# Changes to a nanobody against a Pedobacter DUF4252 protein

The target is a DUF4252 domain-containing protein from Pedobacter.

Target sequence: MRTSLIFALLIGMLFTDDDLKMNELRDLYERAPVSETANLKLNKFLETKQSNNALINGYKGAGTMILANHVFNPITKLSKFNKGKKLIERAIKDEPNNIELRYIRFTIQTNLPGFLGYKGNIKSDKVFLINGLSGLADTDLRDRIVDYLIKPGVCTVDELKKVSLWKNK

Starting nanobody, numbered sequentially along the chain: DVQLVESGGGLVQPGGSLRLSCVASGFIFEIYGVGWVRQAPGKGLEWVSEIDYEDDATYADSVKGRFAISRDNAKNTLYLQMNRLKPEDTAVYYCARGEGWLGTIKYAGQGTQVTVSS

Co-folded model of the target and the binder:
Amino acid sequence: MRTSLIFALLIGMLFTDDDLKMNELRDLYERAPVSETANLKLNKFLETKQSNNALINGYKGAGTMILANHVFNPITKLSKFNKGKKLIERAIKDEPNNIELRYIRFTIQTNLPGFLGYKGNIKSDKVFLINGLSGLADTDLRDRIVDYLIKPGVCTVDELKKVSLWKNK
Amino acid sequence: DVQLVESGGGLVQPGGSLRLSCVASGFIFEIYGVGWVRQAPGKGLEWVSEIDYEDDATYADSVKGRFAISRDNAKNTLYLQMNRLKPEDTAVYYCARGEGWLGTIKYAGQGTQVTVSS
Repeated sequence: MRTSLIFALLIGMLFTDDDLKMNELRDLYERAPVSETANLKLNKFLETKQSNNALINGYKGAGTMILANHVFNPITKLSKFNKGKKLIERAIKDEPNNIELRYIRFTIQTNLPGFLGYKGNIKSDKVFLINGLSGLADTDLRDRIVDYLIKPGVCTVDELKKVSLWKNK
Repeated sequence: DVQLVESGGGLVQPGGSLRLSCVASGFIFEIYGVGWVRQAPGKGLEWVSEIDYEDDATYADSVKGRFAISRDNAKNTLYLQMNRLKPEDTAVYYCARGEGWLGTIKYAGQGTQVTVSS
């Protein structure tokens, strides 16, 4: 009894650094559009990572699109946008059922202007996110997805009924 | 506050060279593309060059091969090396940072005058 409790606490302590690293990456991503410090940290972290990880490539693609707002030449903006789009779409092609990649694409596409022509997955990704909440053991990610879905203008009333089951859980 | 301070302008003969500098403050320089725009007498703003946050440089056709843009992120400084200057390069040169999807120049300095004349 006592030995099992001690092992559970030690296991929990051993995994907190990995959770904080993912939590930190997600925090940086969500803050990067409005915080220069978060933007810098996000891009520095991603520069050190290899391109064979679909989730990392999804974040690299999203980071590239956030930074496309930071140049003023229209040709350069389009080039950075297309680079980011390719990274996101390739990552999802490699892991089509990764809910975090769908979350990344959903947050990008809902914030892009329509003239860029990259809003075609909003409805399907939203359905995927809503239906995936019940099976998502990663509570940090689940809470972030819920927090995004309840923002004004994102979900219909019927969709919010489904999402609200997870609010504050 | 965001500040961009240009220097290095002057009077030069055709075929001469000048090096412009722009010292930036009030923002994290290395995550922005920065560049040069110019305004000739009686004309609108003309885009000249940009160097992005990945150090990739682009140029207007009118200056390509003659101008070289560079940056030093440790010094928060942007440079424009201008060679083989022509009378049509006469303008006020502004250091600029854009923001937003429409490519709007949100911040620019006070400008530095470049005059190419015999």

All structures and outcomes here come from computational predictions of the binding interface, and none is measured.

1. The first mutant carries I28→L in the nanobody's CDR1 and comes out behind the starting design in the prediction. Both side chains rest against target E36, and the backbone hydrogen bond to that residue survives. Leucine even reaches target L40, so the contacts do not explain the loss. I28 stays.

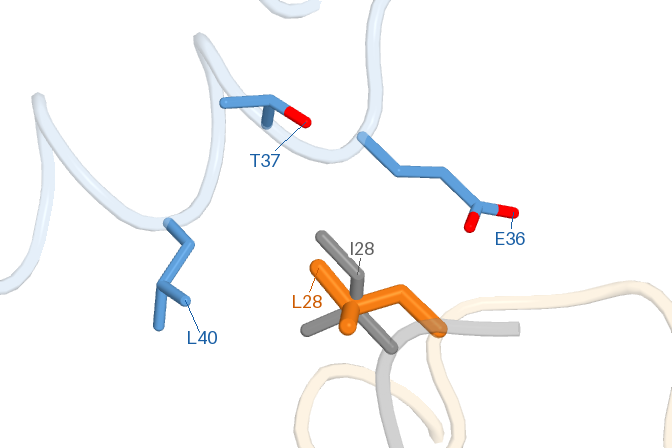
I28→L beside target E36, T37 and L40, with the old side chain gray, the new one orange and the target's residues blue. Each close-up shows one of several predicted models, with close polar atoms joined by dashes; only those that persist from model to model count as bonds in the text.

2. With the framework change L102→T, predicted affinity stays about the same. Leucine lies against target F115, whereas the smaller, more polar threonine finds no lasting partner. That hydrophobic contact seems to be worth little here, and the change is not carried forward.

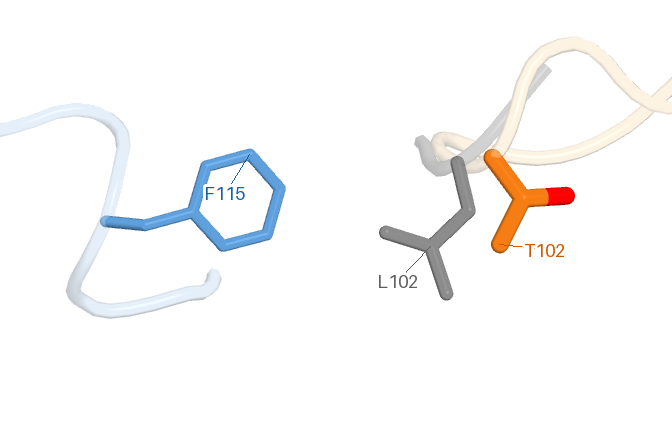
L102→T, shown with target F115.

3. Y53→A, in CDR2, makes the nanobody far less likely to bind, by the model. The tyrosine covers L67, V71 and K80 of the target, and with alanine the complex can no longer be placed reliably. A methyl group probably cannot replace the broad surface that the ring offers these aliphatic side chains.

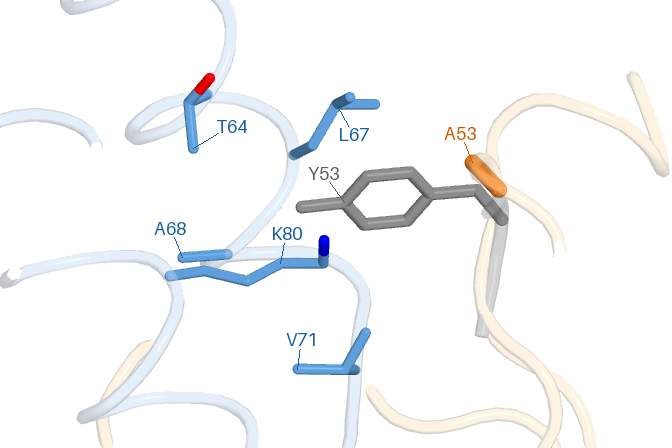
Y53→A, with target L67, V71 and K80 nearby.

4. Predicted affinity decreases sharply with E50→A, also in CDR2. The glutamate sits against V71 and F72 in a target loop and hydrogen-bonds to the backbone of F72 and N73. Alanine has no side-chain group to make such bonds, and the mutant has no dependable docking, which suggests that a polar hold on this loop matters.

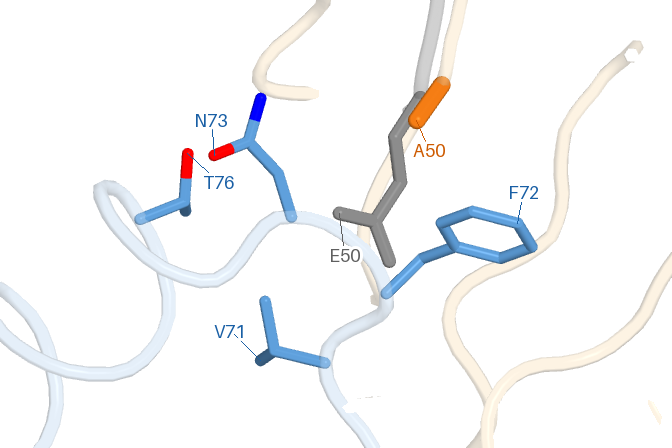
E50→A next to target V71, F72, N73 and T76.

5. The CDR2 change D52→Y comes out roughly level with the starting design in the prediction. The aspartate's salt bridge to target K80 gives way to a ring that meets target V71, T76 and K80 and hydrogen-bonds to T76. Nanobody Y53 leaves target V71 and K80 for N43 and a hydrogen bond to E47, while nanobody I31 gains target L67 but loses its backbone hydrogen bond to H70. The gains and losses appear to cancel, and D52 is retained.

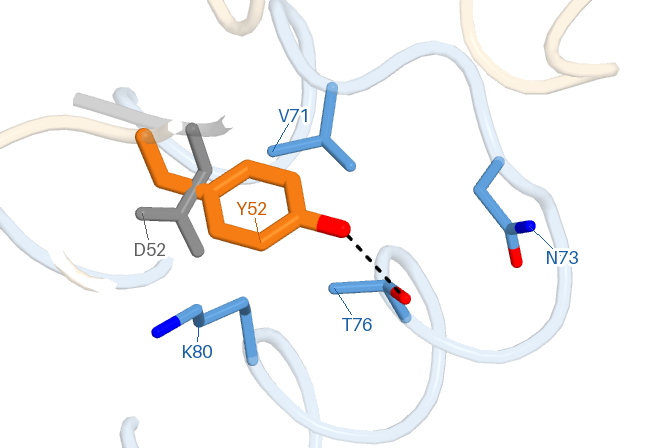
D52→Y among target V71, N73, T76 and K80.

6. This mutant combines G33→Q in CDR1 with D56→E in CDR2, and it falls far behind in the prediction. In the starting design, G33 makes a main-chain hydrogen bond with target H70, and D56 forms a salt bridge with target K80. One change adds bulk where there was none, and the other carries the same charge on a longer arm. With no trustworthy structure for the mutant, the loss cannot be assigned to either.

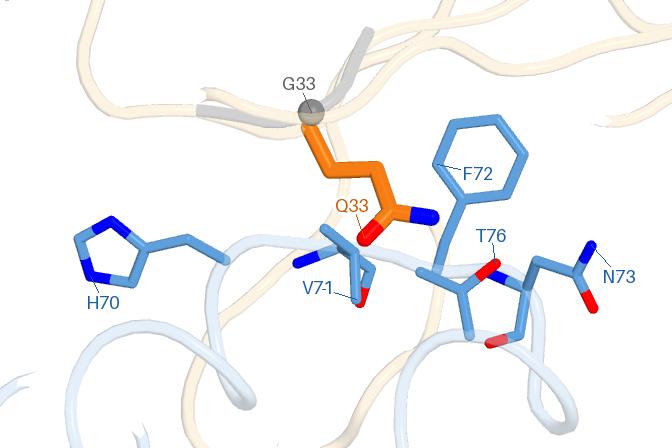
G33→Q laid onto the earlier design's pose, near target H70, V71, F72 and N73.

7. By the model, I31→W in CDR1 leaves the nanobody much less likely to bind. Isoleucine nestles among target E36, N39, L40 and H70, and its backbone hydrogen-bonds to H70. The mutant finds no convincing position on the target, plausibly because an indole is too large for that space.

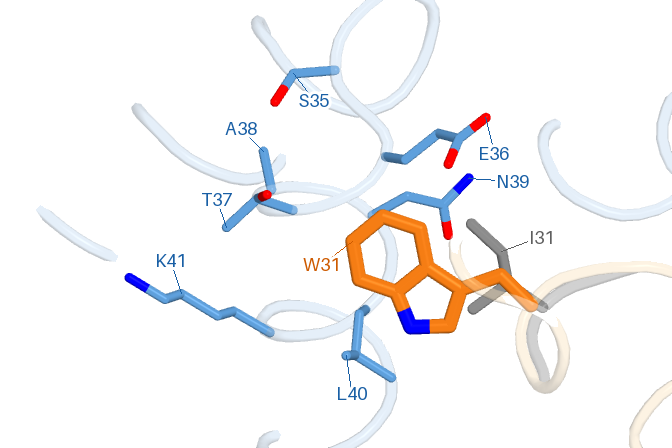
I31→W superposed on the earlier design's pose, with target E36, N39 and L40.

8. Next in CDR1 is Y32→L, for which predicted affinity decreases steeply. The tyrosine leans on target E36 and H70 and hydrogen-bonds to E36. Leucine offers neither a flat ring nor a hydroxyl, and either loss could matter, but the mutant's placement is too uncertain to tell.

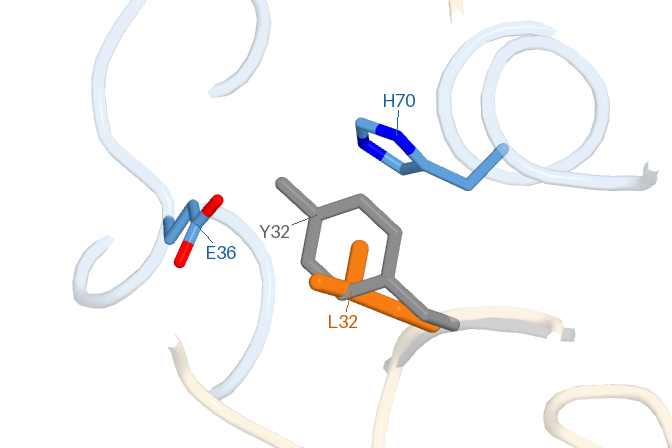
Y32→L facing target E36 and H70.

9. Pairing Y32→F with G35→N, both in CDR1, also puts the mutant far behind in the prediction. Phenylalanine keeps the ring but lacks the hydroxyl for bonding to target E36, while asparagine adds a side chain where glycine only grazes target F72. No reliable complex emerges. Both replacements of Y32 remove the hydroxyl, which hints that it matters, although G35→N could be responsible here.

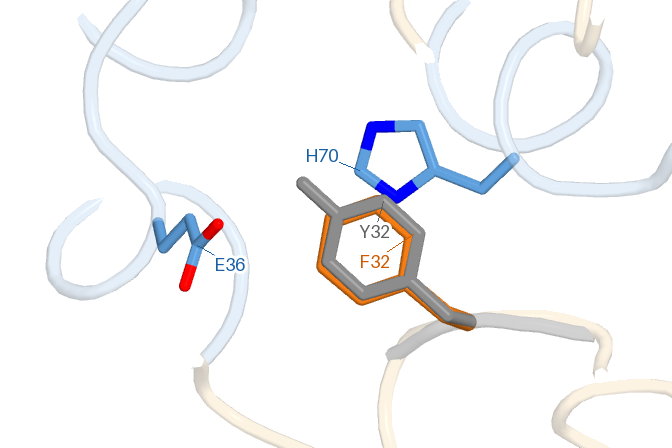
Y32→F placed on the earlier design's pose, alongside target E36 and H70.

10. E54→Q in CDR2 brings a large decrease in predicted affinity. Glutamate forms salt bridges with target K80 and K83, and with glutamine the model cannot settle on a binding mode. The two side chains are nearly the same size, so the lost charge is the likely cause. The starting design is still the best design so far.

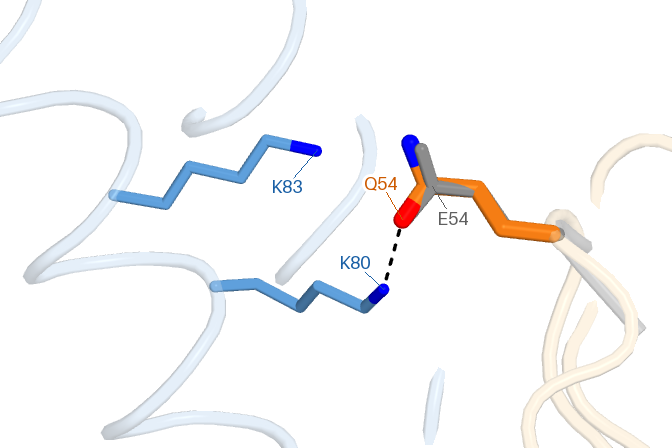
E54→Q opposite target K80 and K83.

11. With E54→W and A57→T together in CDR2, the nanobody is more likely to bind, by the model. Tryptophan gives up the salt bridges and instead lies against target T64, L67 and K80. Nanobody Y53 moves from target V71 and K80 to K44 and a hydrogen bond with E47, and nanobody I31 trades its backbone bond to target H70 for contact with L67. Position 57 has no persistent contact before or after, so the tryptophan is the likelier contributor, though no mutant isolates it. A large ring may repay the lost charge with buried surface, as glutamine cannot. This becomes the best design so far.

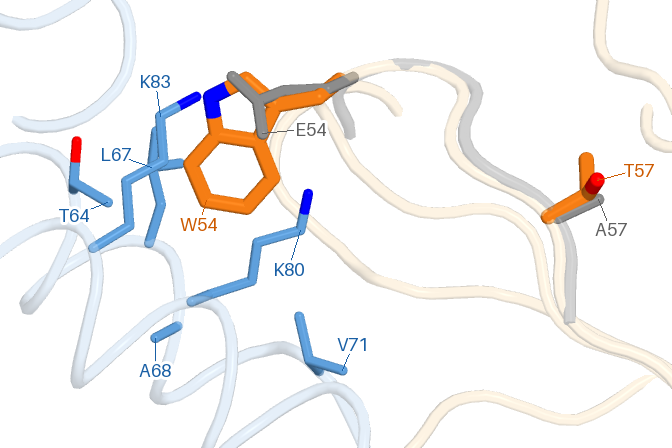
E54→W and A57→T, with target T64, L67, K80 and K83.

12. On that background, V34→I in CDR1 plus W54→D in CDR2 comes out far behind in the prediction. Position 34 only brushes target F72 with either side chain. Aspartate restores a salt bridge to target K80 but loses T64 and L67, and nanobody I31 and Y53 return toward their original contacts. This suggests that the ring's packing is worth more than the aspartate's charge, although V34→I may share the blame. Neither change is kept.

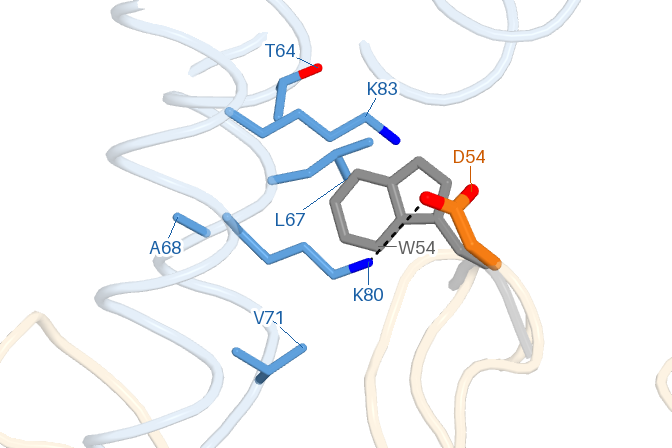
W54→D beside target T64, L67, K80 and K83.

13. G33→Q is now made alone on the best design so far, and predicted affinity increases. The main-chain bond to target H70 remains, while the new side chain lies along target V71 and F72 and hydrogen-bonds to the backbone of F72 and N73. Nanobody E50 gives up its bond to the F72 backbone and gains one to N73, so the two residues now share this target loop. Among other shifts, nanobody W101 picks up target F115. The loss in mutant 6 may therefore reflect D56→E, or the absence of W54 and T57. Q33 is carried forward.

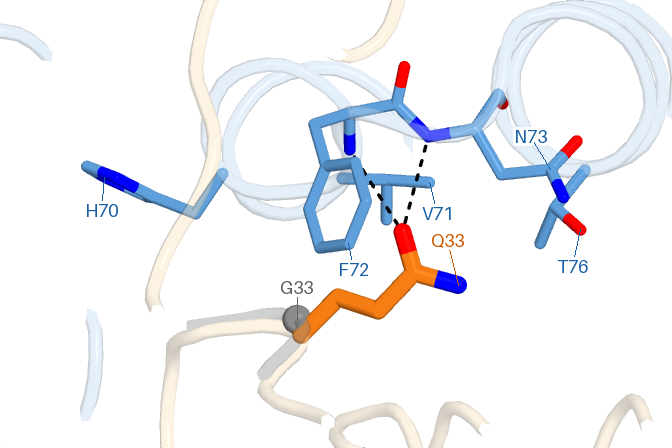
G33→Q along target H70, V71, F72 and N73.

14. The framework change L102→T returns, and this time it comes out ahead in the prediction, giving a new best design so far. By now the leucine no longer lies against target F115, and both it and threonine merely skim target F72. The contacts do not account for the gain. Since the same change is neutral in mutant 2, its effect evidently depends on the rest of the nanobody.

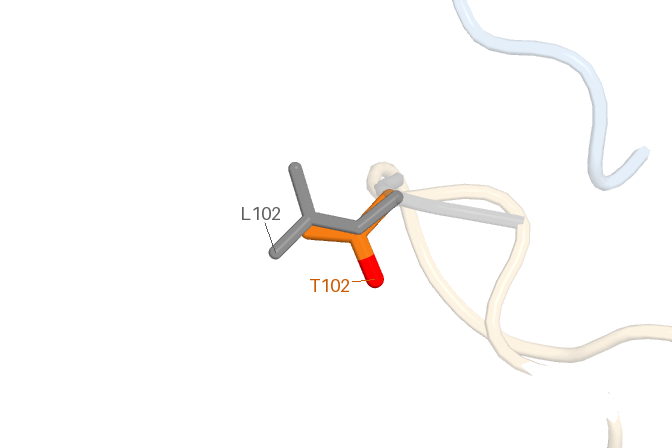
L102→T, with no target residue close enough to be drawn.

15. Y32→K in CDR1 and W101→F in the framework together make binding less likely, by the model. Lysine forms a salt bridge with target E36 and a hydrogen bond to H70, although nanobody I28 loses its backbone bond to E36. Tryptophan spans target P74, K77, L78, F115 and L116, whereas phenylalanine reaches only K77 and F115. Poorer coverage of this largely hydrophobic patch is a plausible cause, but the two changes cannot be separated, and both are dropped.

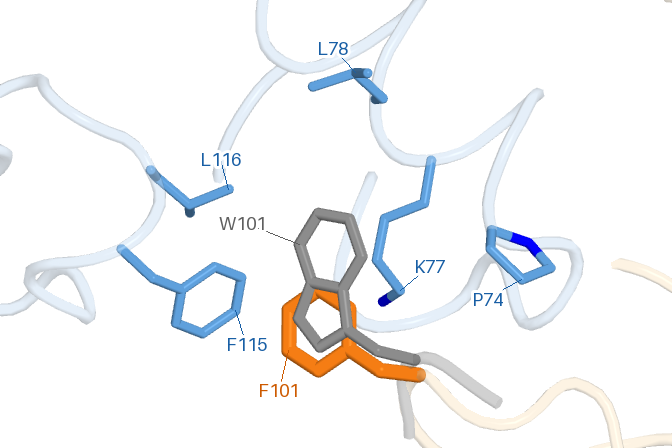
W101→F against target P74, K77, L78, F115 and L116.

16. For Y53→L in CDR2 with T102→I in the framework, predicted affinity decreases greatly. In the best design so far, Y53 contacts target K44, E47 and L67 and hydrogen-bonds to E47, while T102 hardly meets the target. The mutant cannot be docked with any certainty. Loss of the tyrosine would fit the result with alanine in mutant 3, but position 102 can matter despite its scant contact, so either change may contribute.

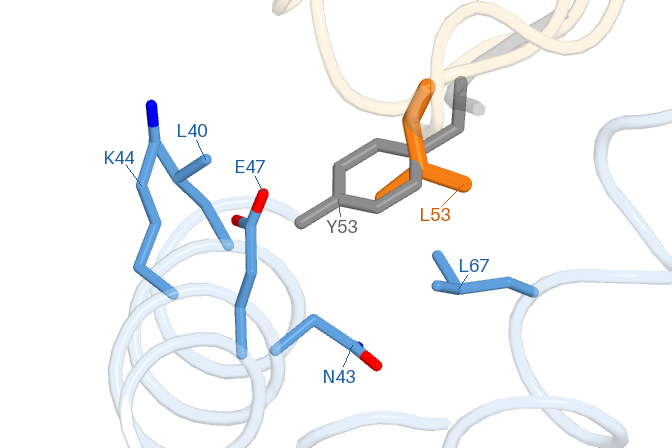
Y53→L near target K44, E47 and L67.

The best design overall is mutant 14, which carries G33→Q, E54→W, A57→T and L102→T. By the model it is far more likely to bind than the starting design, and its interface is predicted with confidence.

Final sequence: DVQLVESGGGLVQPGGSLRLSCVASGFIFEIYQVGWVRQAPGKGLEWVSEIDYWDDTTYADSVKGRFAISRDNAKNTLYLQMNRLKPEDTAVYYCARGEGWTGTIKYAGQGTQVTVSS

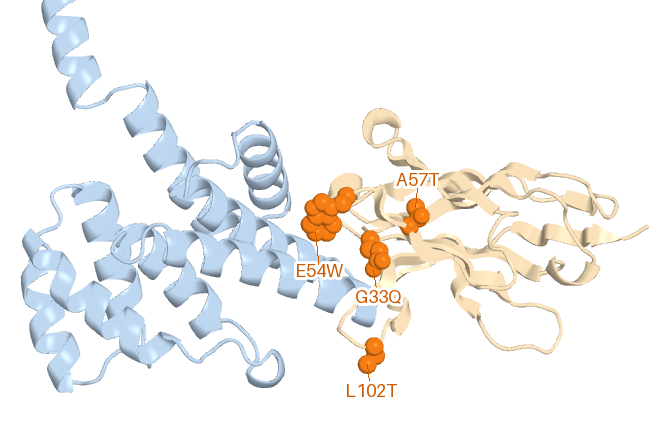
The whole final complex, with the target pale blue, the nanobody pale orange and the side chains that differ from the start as orange spheres.

The predictions favor a binder that holds the target's V71–N73 loop with hydrogen bonds and covers the neighboring helices with large aromatic side chains. At the loop, nanobody Q33 and E50 supply the polar groups, while W47 and the backbone of G103 meet target F72. On the helices, nanobody Y53 bonds to target E47, W54 covers target T64, L67 and K80, and W101 spreads over the patch around target L78 and F115. In CDR1, the model prefers isoleucine at 28 and 31, with tyrosine at 32 facing target E36 and H70. Acidic nanobody residues complement the target's lysines, E30 pairing with K44, and D52 and D56 with K80, although tyrosine is tolerated at 52 in the starting design.

The changes to avoid, by these predictions, are stripping the side chain from E50 or Y53, putting tryptophan at 31 or leucine at 28 or 32, and removing the charge at 54 without adding packing surface. Smaller replacements for W54 and W101 also look unfavorable, though that evidence comes from paired changes. A change that brings nothing on one background, as L102→T does at first, may still be favored on another.